Nanobody design against a UPF0033 domain-containing protein

The target is a UPF0033 domain-containing protein from Planctomycetota.

Target sequence: MSEKIKEIDLTGLKCPMPIVQLAKLMKQLDAGDEFTAFADDPAFCLDVEAWCNKTGHELLELQNDEKRLIAVIKKKEQ

Starting nanobody, numbered sequentially along the chain: QVQLQESGGGLVQAGGSLRLSCAASGQTSDIDIMGWFRQAPGKEREFVALIDLDDGETYYADSVQGRFTISRDNAETTVYLQMNSLKPEDTAVYYCAAVGVTKGARLTVYNYWGQGTQVTVSS

Computed backbone of the complex, before any changes:
Amino acid sequence: MSEKIKEIDLTGLKCPMPIVQLAKLMKQLDAGDEFTAFADDPAFCLDVEAWCNKTGHELLELQNDEKRLIAVIKKKEQ
Amino acid sequence: QVQLQESGGGLVQAGGSLRLSCAASGQTSDIDIMGWFRQAPGKEREFVALIDLDDGETYYADSVQGRFTISRDNAETTVYLQMNSLKPEDTAVYYCAAVGVTKGARLTVYNYWGQGTQVTVSS
């Protein structure tokens, strides 16, 4: 029985590891699933935006919360 | 907990080769990425290579692409870094890294670092 994944906390990881973990997570999700990712590597803002543009996943929200970056991502339909 | 033990560092002339090893021990069942970072004196630790232990995909920094190869031992949680065509700029302490992810609706990553092994490339 699988649990629906809602969040992934990537804080502590350095580039490129956060993006690699997101790519691995996508293999576990269904099309249209939404989740929240947390990260603290400053490169994550640009990296996640570029990655979503390349892959077609939707970047619904990207916020900087003094201590961490927060991205809400939706797996592309198909 | 997880312990990482690097080996294989040393002194080599430019153009030479070295092979680094990193063995993971302890609670290794959730480790899904292993790799190498390096740090030269006065510089920040930088990414070198990593391998996804689930599917074997590899990733390299541009500065080492085509010269370095990361691989794994299928029987053990051990990775290798084959370093060919070494340059003085490759001189650094090389650190093994391992990343695991918890299970559930909230995934939390955790990472471990080895103590490092010195690689010195003389001209």

All structures and binding effects here are computed estimates that only experiments could confirm.

Round 1 combines D52H and A105L in the nanobody. Asp52 in CDR2 forms a salt bridge with target Lys24, while Ala105 in CDR3 hydrogen-bonds through its backbone to target Glu3, Lys6 and Glu7. The predicted effect is strongly negative, and the starting design remains the incumbent. The variant cannot be placed reliably on the target, so its contacts offer no explanation.

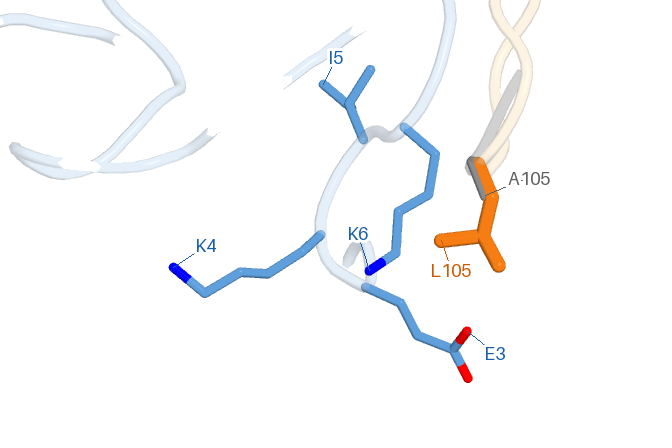
A105L near target Glu3, Lys4, Ile5 and Lys6, with the old side chain in gray, the new one in orange and target residues in blue. These views use one predicted model apiece and draw its polar contacts as dashes; the text counts only contacts that most of the models share.

Round 2 makes the substitution V99T in CDR3, where valine rests against target Leu13 and Met17. This is computed to be favorable, and the variant becomes the incumbent. Thr99 keeps Met17, gives up Leu13 and hydrogen-bonds to target Gln21, while binder Val109 gains contact with target Ile8. Threonine probably suits the site because it keeps valine's shape while offering a hydroxyl to the nearby amide.

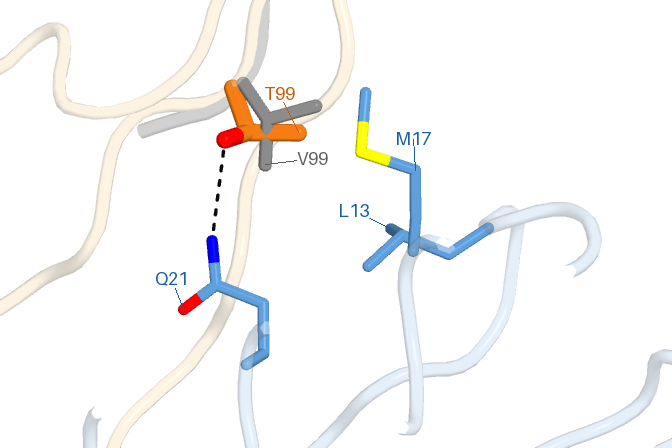
V99T with target Leu13, Met17 and Gln21.

Round 3 tries A105R alone, at the alanine whose backbone bonds to target Glu3, Lys6 and Glu7. The predicted effect is neutral, and alanine stays. Arg105 keeps the bonds to Lys6 and Glu7 and lies against Glu3 without bonding to it. Backbone pairing needs no particular side chain, which may explain the tolerance.

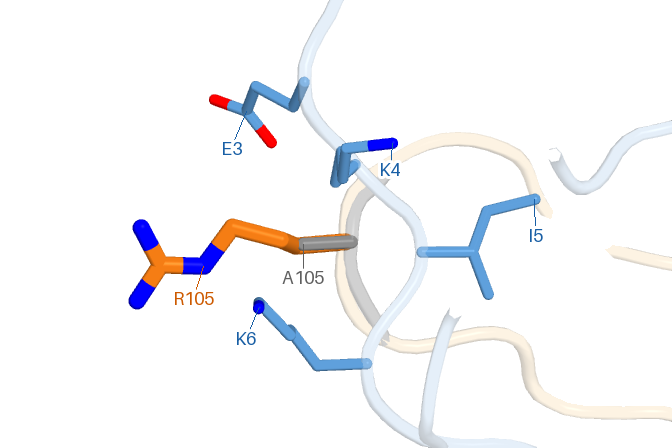
A105R beside target Glu3, Lys4, Ile5 and Lys6.

Round 4 pairs I33L with T99I. Ile33 in CDR1 touches target Met17, Val20, Gln21 and Lys24, and Thr99 touches Met17 and bonds to Gln21. The pair is computed to be highly unfavorable and is dropped. Leu33 loses Met17, and Ile99 reaches target Leu13 but cannot make the hydrogen bond. Binder Phe37 and Leu50 also lose target Lys14 and Pro16, respectively, suggesting that the new shapes disturb the surrounding fit.

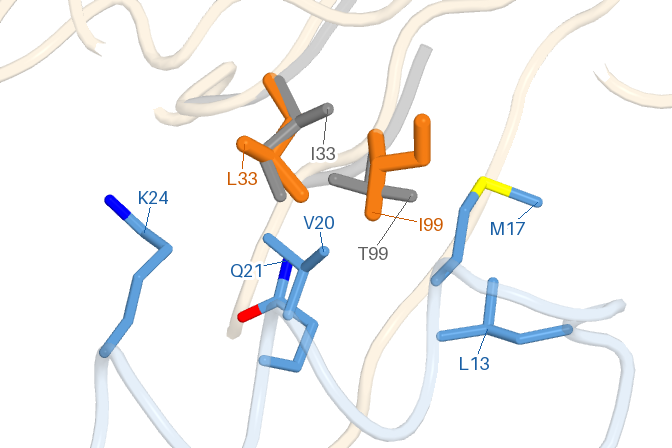
I33L and T99I among target Leu13, Met17, Val20, Gln21 and Lys24.

Round 5 tests Y59F in CDR2, where the tyrosine lies against target Val20. Predicted binding is essentially unchanged, so the incumbent stands. Phe59 makes the same contact, which implies that the hydroxyl adds little.

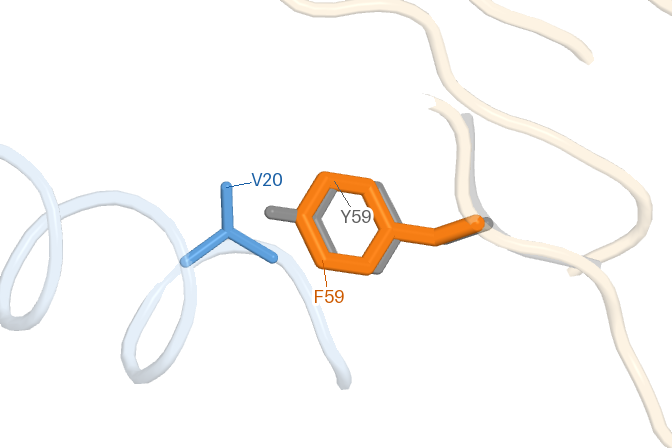
Y59F next to target Val20.

Round 6 introduces G104D and L107M in CDR3. Gly104 only grazes target Glu3 and Ile5. Leu107 sits against target Ile5 and Ile8 and pairs its backbone with Glu7 and Asp9. The predicted effect is negative, and neither substitution is kept. Met107 preserves leucine's contacts, but Asp104 finds no lasting partner and binder Ala105 loses its backbone bond to target Glu7. Replacing the flexible glycine may strain the loop, although methionine could also contribute.

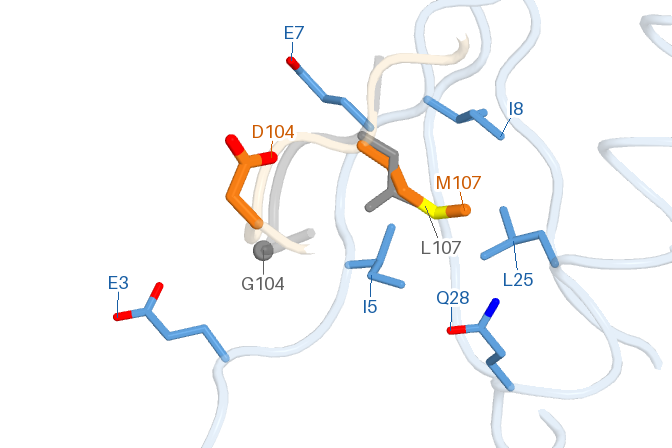
L107M and G104D with target Glu3, Ile5, Glu7, Ile8, Leu25 and Gln28.

Round 7 brings together L50S and V109E. Leu50 in CDR2 covers target Pro16 and Met17. Val109 nestles among target Ile8, Leu10, Leu13 and Gln21, with a backbone bond to Asp9. The result is computed to be very unfavorable, and the incumbent is retained. No dependable binding arrangement emerges. Shrinking one hydrophobic side chain and putting a charge in place of another plausibly undermines the nonpolar center of the interface.

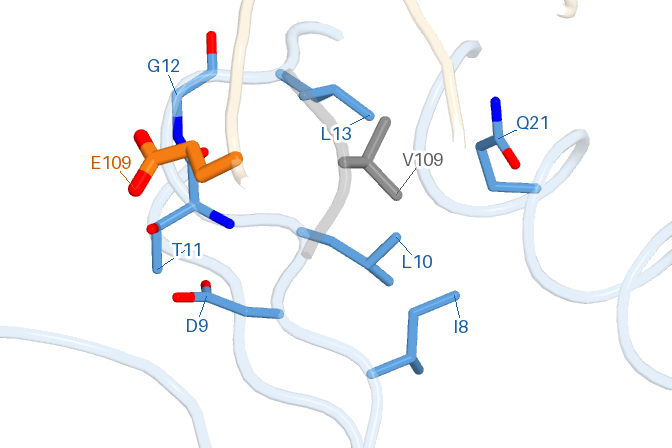
V109E, overlaid on the earlier design's pose, with target Ile8, Asp9, Leu10, Thr11, Gly12, Leu13 and Gln21.

Round 8 tries D52N and L107I, altering the salt bridge to target Lys24 and the side chain against target Ile5 and Ile8. The predicted effect is about nil, and the pair is not adopted. Asn52 hydrogen-bonds to Lys24, and Ile107 reproduces the leucine's contacts. Both appear to be workable stand-ins, though opposing effects could cancel.

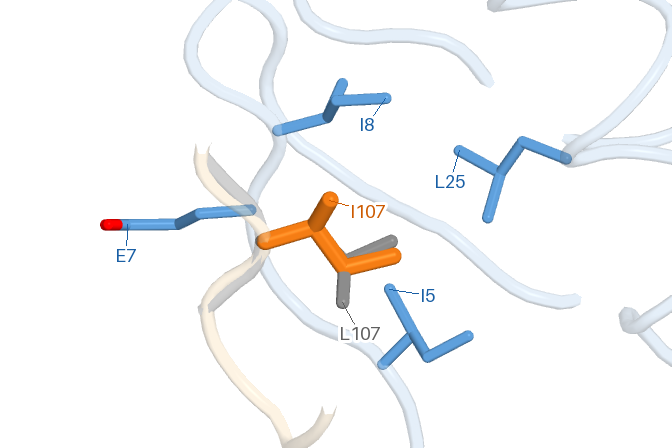
L107I with target Ile5, Glu7, Ile8 and Leu25.

Round 9 combines I33V and R106Y. Ile33 contacts target Met17, Val20, Gln21 and Lys24. Arg106 in CDR3 lies along target Glu7, though its starting salt bridges to Glu7 and Asp9 are no longer seen. The predicted effect is positive, and both enter the incumbent. Val33 keeps only Met17 and Lys24, while Tyr106 spans target Lys6 and Glu7, and binder Ala105 now rests on Lys6 too. The ring may cover the aliphatic parts of those side chains well, but its share of the gain is not isolated.

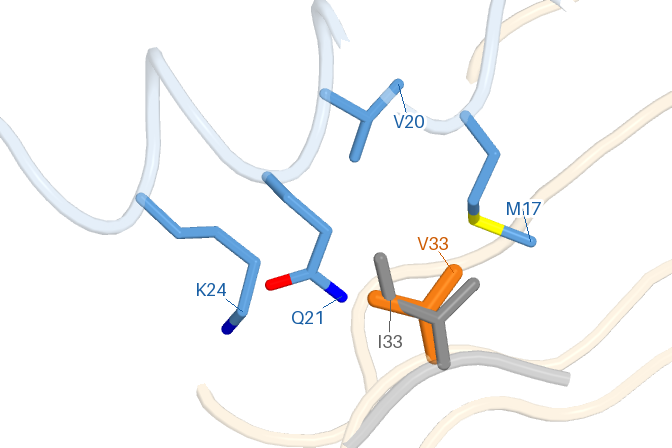
I33V facing target Met17, Val20, Gln21 and Lys24.

Round 10 applies A105R to this incumbent, whose Ala105 touches target Glu3 and Lys6 in addition to its backbone bonds. The computed effect is neutral, and alanine is retained. Arg105 keeps the pairing with target Lys6 and Glu7 but loses the Glu3 bond and brings positive charge close to Lys6. The preserved pairing seems to matter more than either difference.

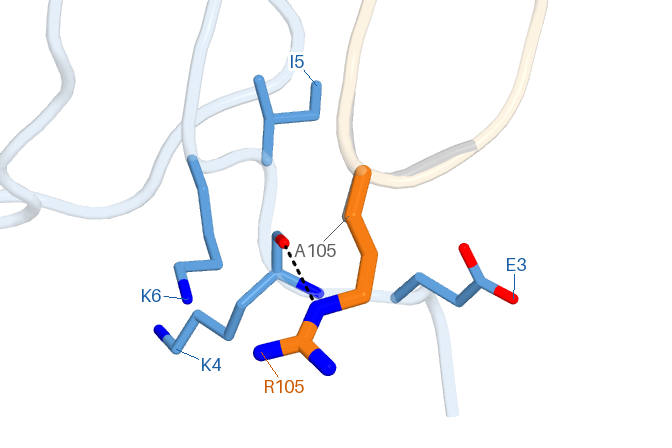
A105R alongside target Glu3, Lys4, Ile5 and Lys6.

Round 11 makes the single substitution L107N, at the leucine against target Ile5 and Ile8. It is computed to be unfavorable and is discarded. Asn107 still touches Ile8 and pairs with the backbone of target Glu7 and Asp9, but it loses Ile5. A shorter, polar side chain is probably a poor cover for this hydrophobic patch.

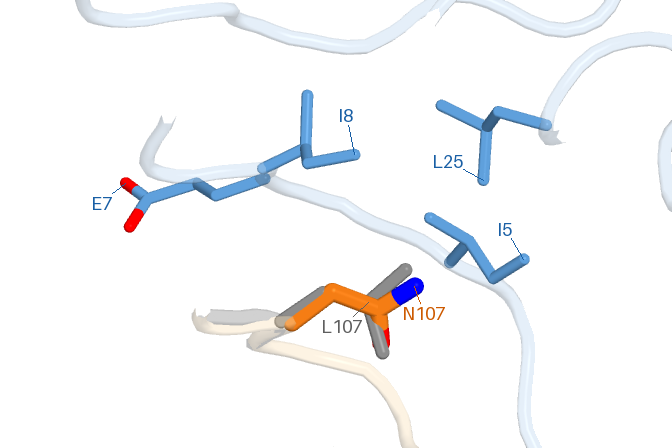
L107N with target Ile5, Glu7, Ile8 and Leu25.

Round 12 tests V101R and Y106D in CDR3. Val101 makes only glancing contact with target Gln21, and Tyr106 lies over target Lys6 and Glu7. The predicted effect is negligible, leaving the incumbent in place. Arg101 hydrogen-bonds to target Gln21 and Gln28, and binder Thr108 gains target Asp9. Meanwhile, Asp106 loses Lys6 and sits near the like charge of Glu7, and binder Ala105 loses its bond to target Glu3. Gains and losses may offset each other.

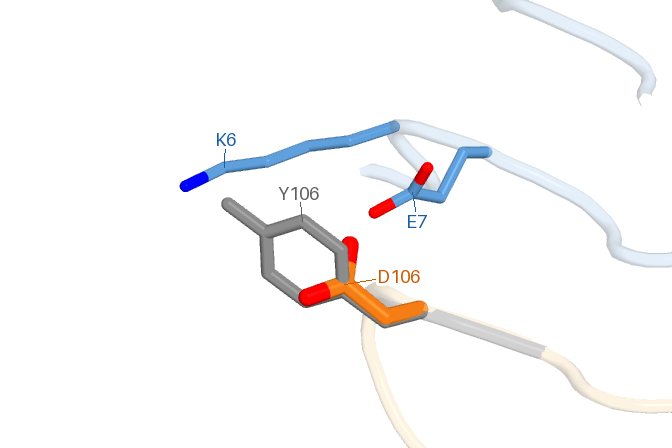
Y106D beside target Lys6 and Glu7.

Round 13 pairs D52V with G104D, replacing a salt-bridge partner of target Lys24 and the glycine that skims target Glu3 and Ile5. The predicted effect is sharply negative, and both are rejected. Val52 only brushes target Val20 and Lys24, and Asp104 has no stable contact. Binder Ala105 loses its Glu3 bond and its side-on contact with target Lys6. Binder Leu50 and Thr99 pick up target Val20 and Leu13, respectively, apparently too little to offset a lost charge pair and a disturbed loop.

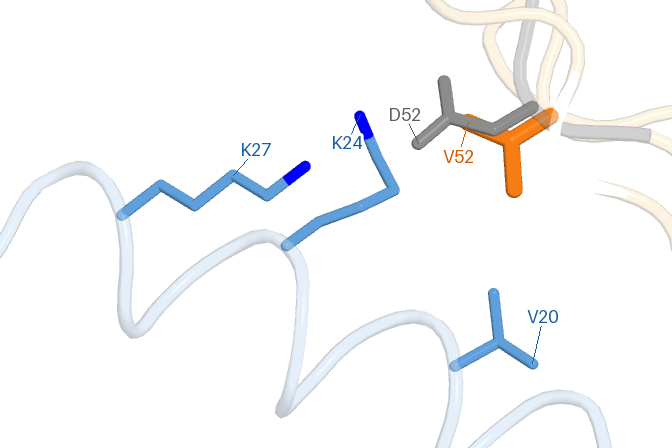
D52V near target Val20, Lys24 and Lys27.

Round 14 introduces D32T and Y106P. Asp32 in CDR1 bonds to target Gln21 and forms a salt bridge with Lys24, while Tyr106 covers target Lys6 and Glu7. This is computed to be strongly unfavorable, and the incumbent holds. Thr32 touches Lys24 but makes neither polar interaction. Pro106 disengages, and binder Ala105 loses its bonds to target Glu3 and Lys6. Proline's constrained backbone likely disrupts strand pairing, though either substitution could account for much of the loss.

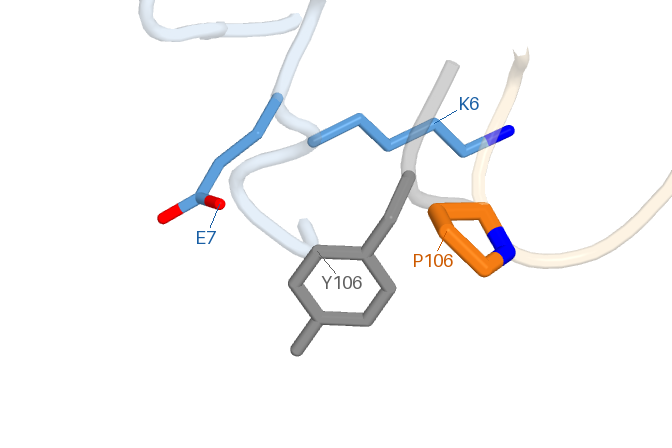
Y106P with target Lys6 and Glu7.

Round 15 combines L107I and N111L in CDR3. Leu107 contacts target Ile5 and Ile8, and Asn111 rests on target Leu13. The pair is computed to be favorable and is carried forward. Ile107 keeps the same contacts, while Leu111 reaches both Leu13 and target Met17. Binder Phe37 also gains Met17 as Val33 loses it. Better hydrophobic coverage around Met17 is a plausible reason, although N111L is not tested alone.

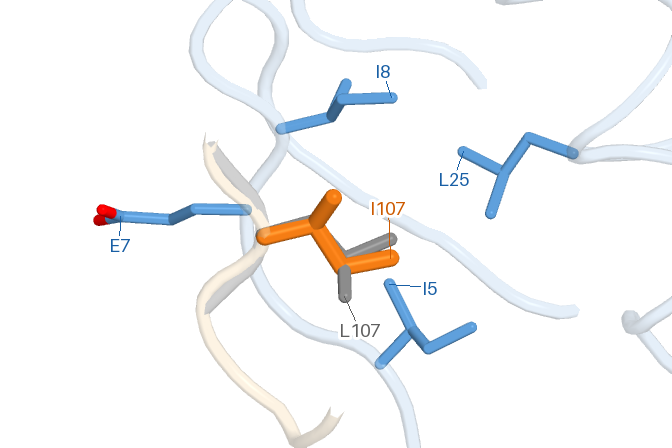
L107I among target Ile5, Glu7, Ile8 and Leu25.

Round 16 tries V33I and A105R. Val33 now touches only target Lys24, and Ala105 retains its backbone bonds to target Glu3, Lys6 and Glu7. Predicted binding stays about level, so neither is kept. Ile33 regains target Val20 and Gln21, and Arg105 behaves as in round 10. Since A105R alone makes little difference, position 33 seems to accept valine and isoleucine about equally.

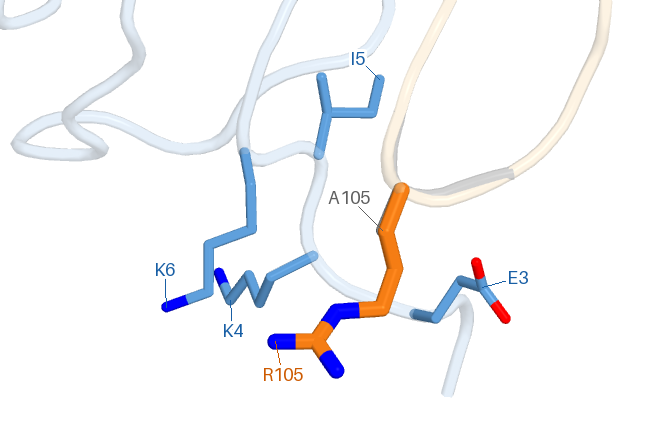
A105R near target Glu3, Lys4, Ile5 and Lys6.

Round 17 makes D52A and D55L in CDR2, where the aspartates form salt bridges with target Lys24 and Lys27, respectively. The predicted effect is negative, and both aspartates stay. Ala52 has no persistent contact, Leu55 scarcely reaches Lys27, and binder Asp32 loses its own bridge to Lys24. Although binder Val33 gains target Val20, nonpolar side chains seem poorly matched to these lysines.

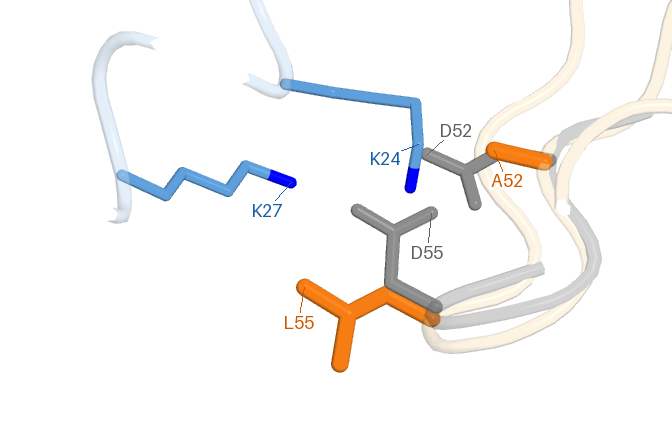
D52A and D55L facing target Lys24 and Lys27.

Round 18 pairs D52S with G104W. Asp52 bridges to target Lys24, and Gly104 lightly touches target Glu3 and Ile5. The combination is computed to be highly unfavorable and is set aside. Ser52 hydrogen-bonds to Lys24, Trp104 finds no consistent contact, and binder Ala105 no longer rests on target Lys6. Because a hydrogen bond suffices for Asn52 in round 8, the bulky replacement for glycine is a reasonable suspect, but the two effects are not separated.

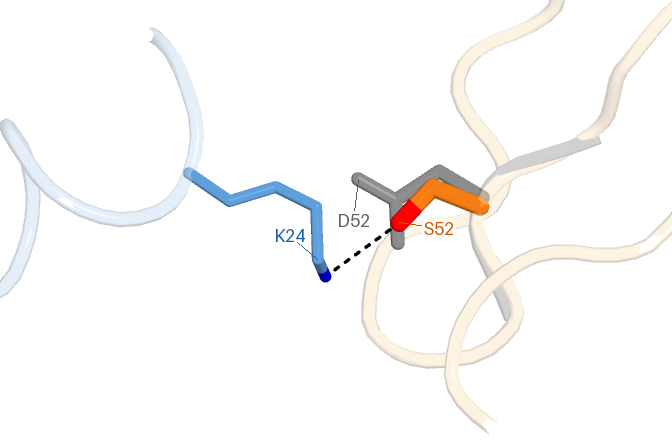
D52S next to target Lys24.

The best design is the round 15 incumbent, which carries I33V, V99T, R106Y, L107I and N111L. It has a confidently modelled interface and is computed to be far more favorable than the start.

Final sequence: QVQLQESGGGLVQAGGSLRLSCAASGQTSDIDVMGWFRQAPGKEREFVALIDLDDGETYYADSVQGRFTISRDNAETTVYLQMNSLKPEDTAVYYCAATGVTKGAYITVYLYWGQGTQVTVSS

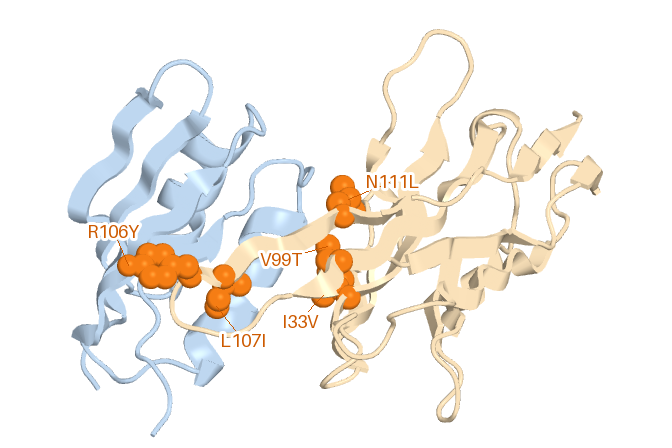
The final complex, with the target in pale blue, the binder in pale orange and side chains that differ from the start as orange spheres.

Against this target, the predictions favor a CDR3 whose backbone pairs with target Lys6, Glu7 and Asp9 through binder positions 105, 107 and 109. Position 105 accepts alanine or arginine, tyrosine fits at 106 without being clearly required, and 107 suits isoleucine or leucine against target Ile5 and Ile8. Hydrophobic binder residues at 37, 47, 50, 109 and 111 cover the region around target Leu13, Pro16 and Met17, with an aromatic ring at 59 against Val20. Binder position 99 favors threonine, which bonds to target Gln21, and 33 takes valine or isoleucine. Aspartates at binder positions 32, 52, 54 and 55 complement target Lys24 and Lys27, with asparagine apparently tolerated at 52.

The clearest predicted liability from a single substitution is polar asparagine at binder position 107. On evidence from paired substitutions only, the predictions also argue against replacing binder Gly104, placing proline at 106, making 50 and 109 polar, or swapping the aspartates for nonpolar side chains.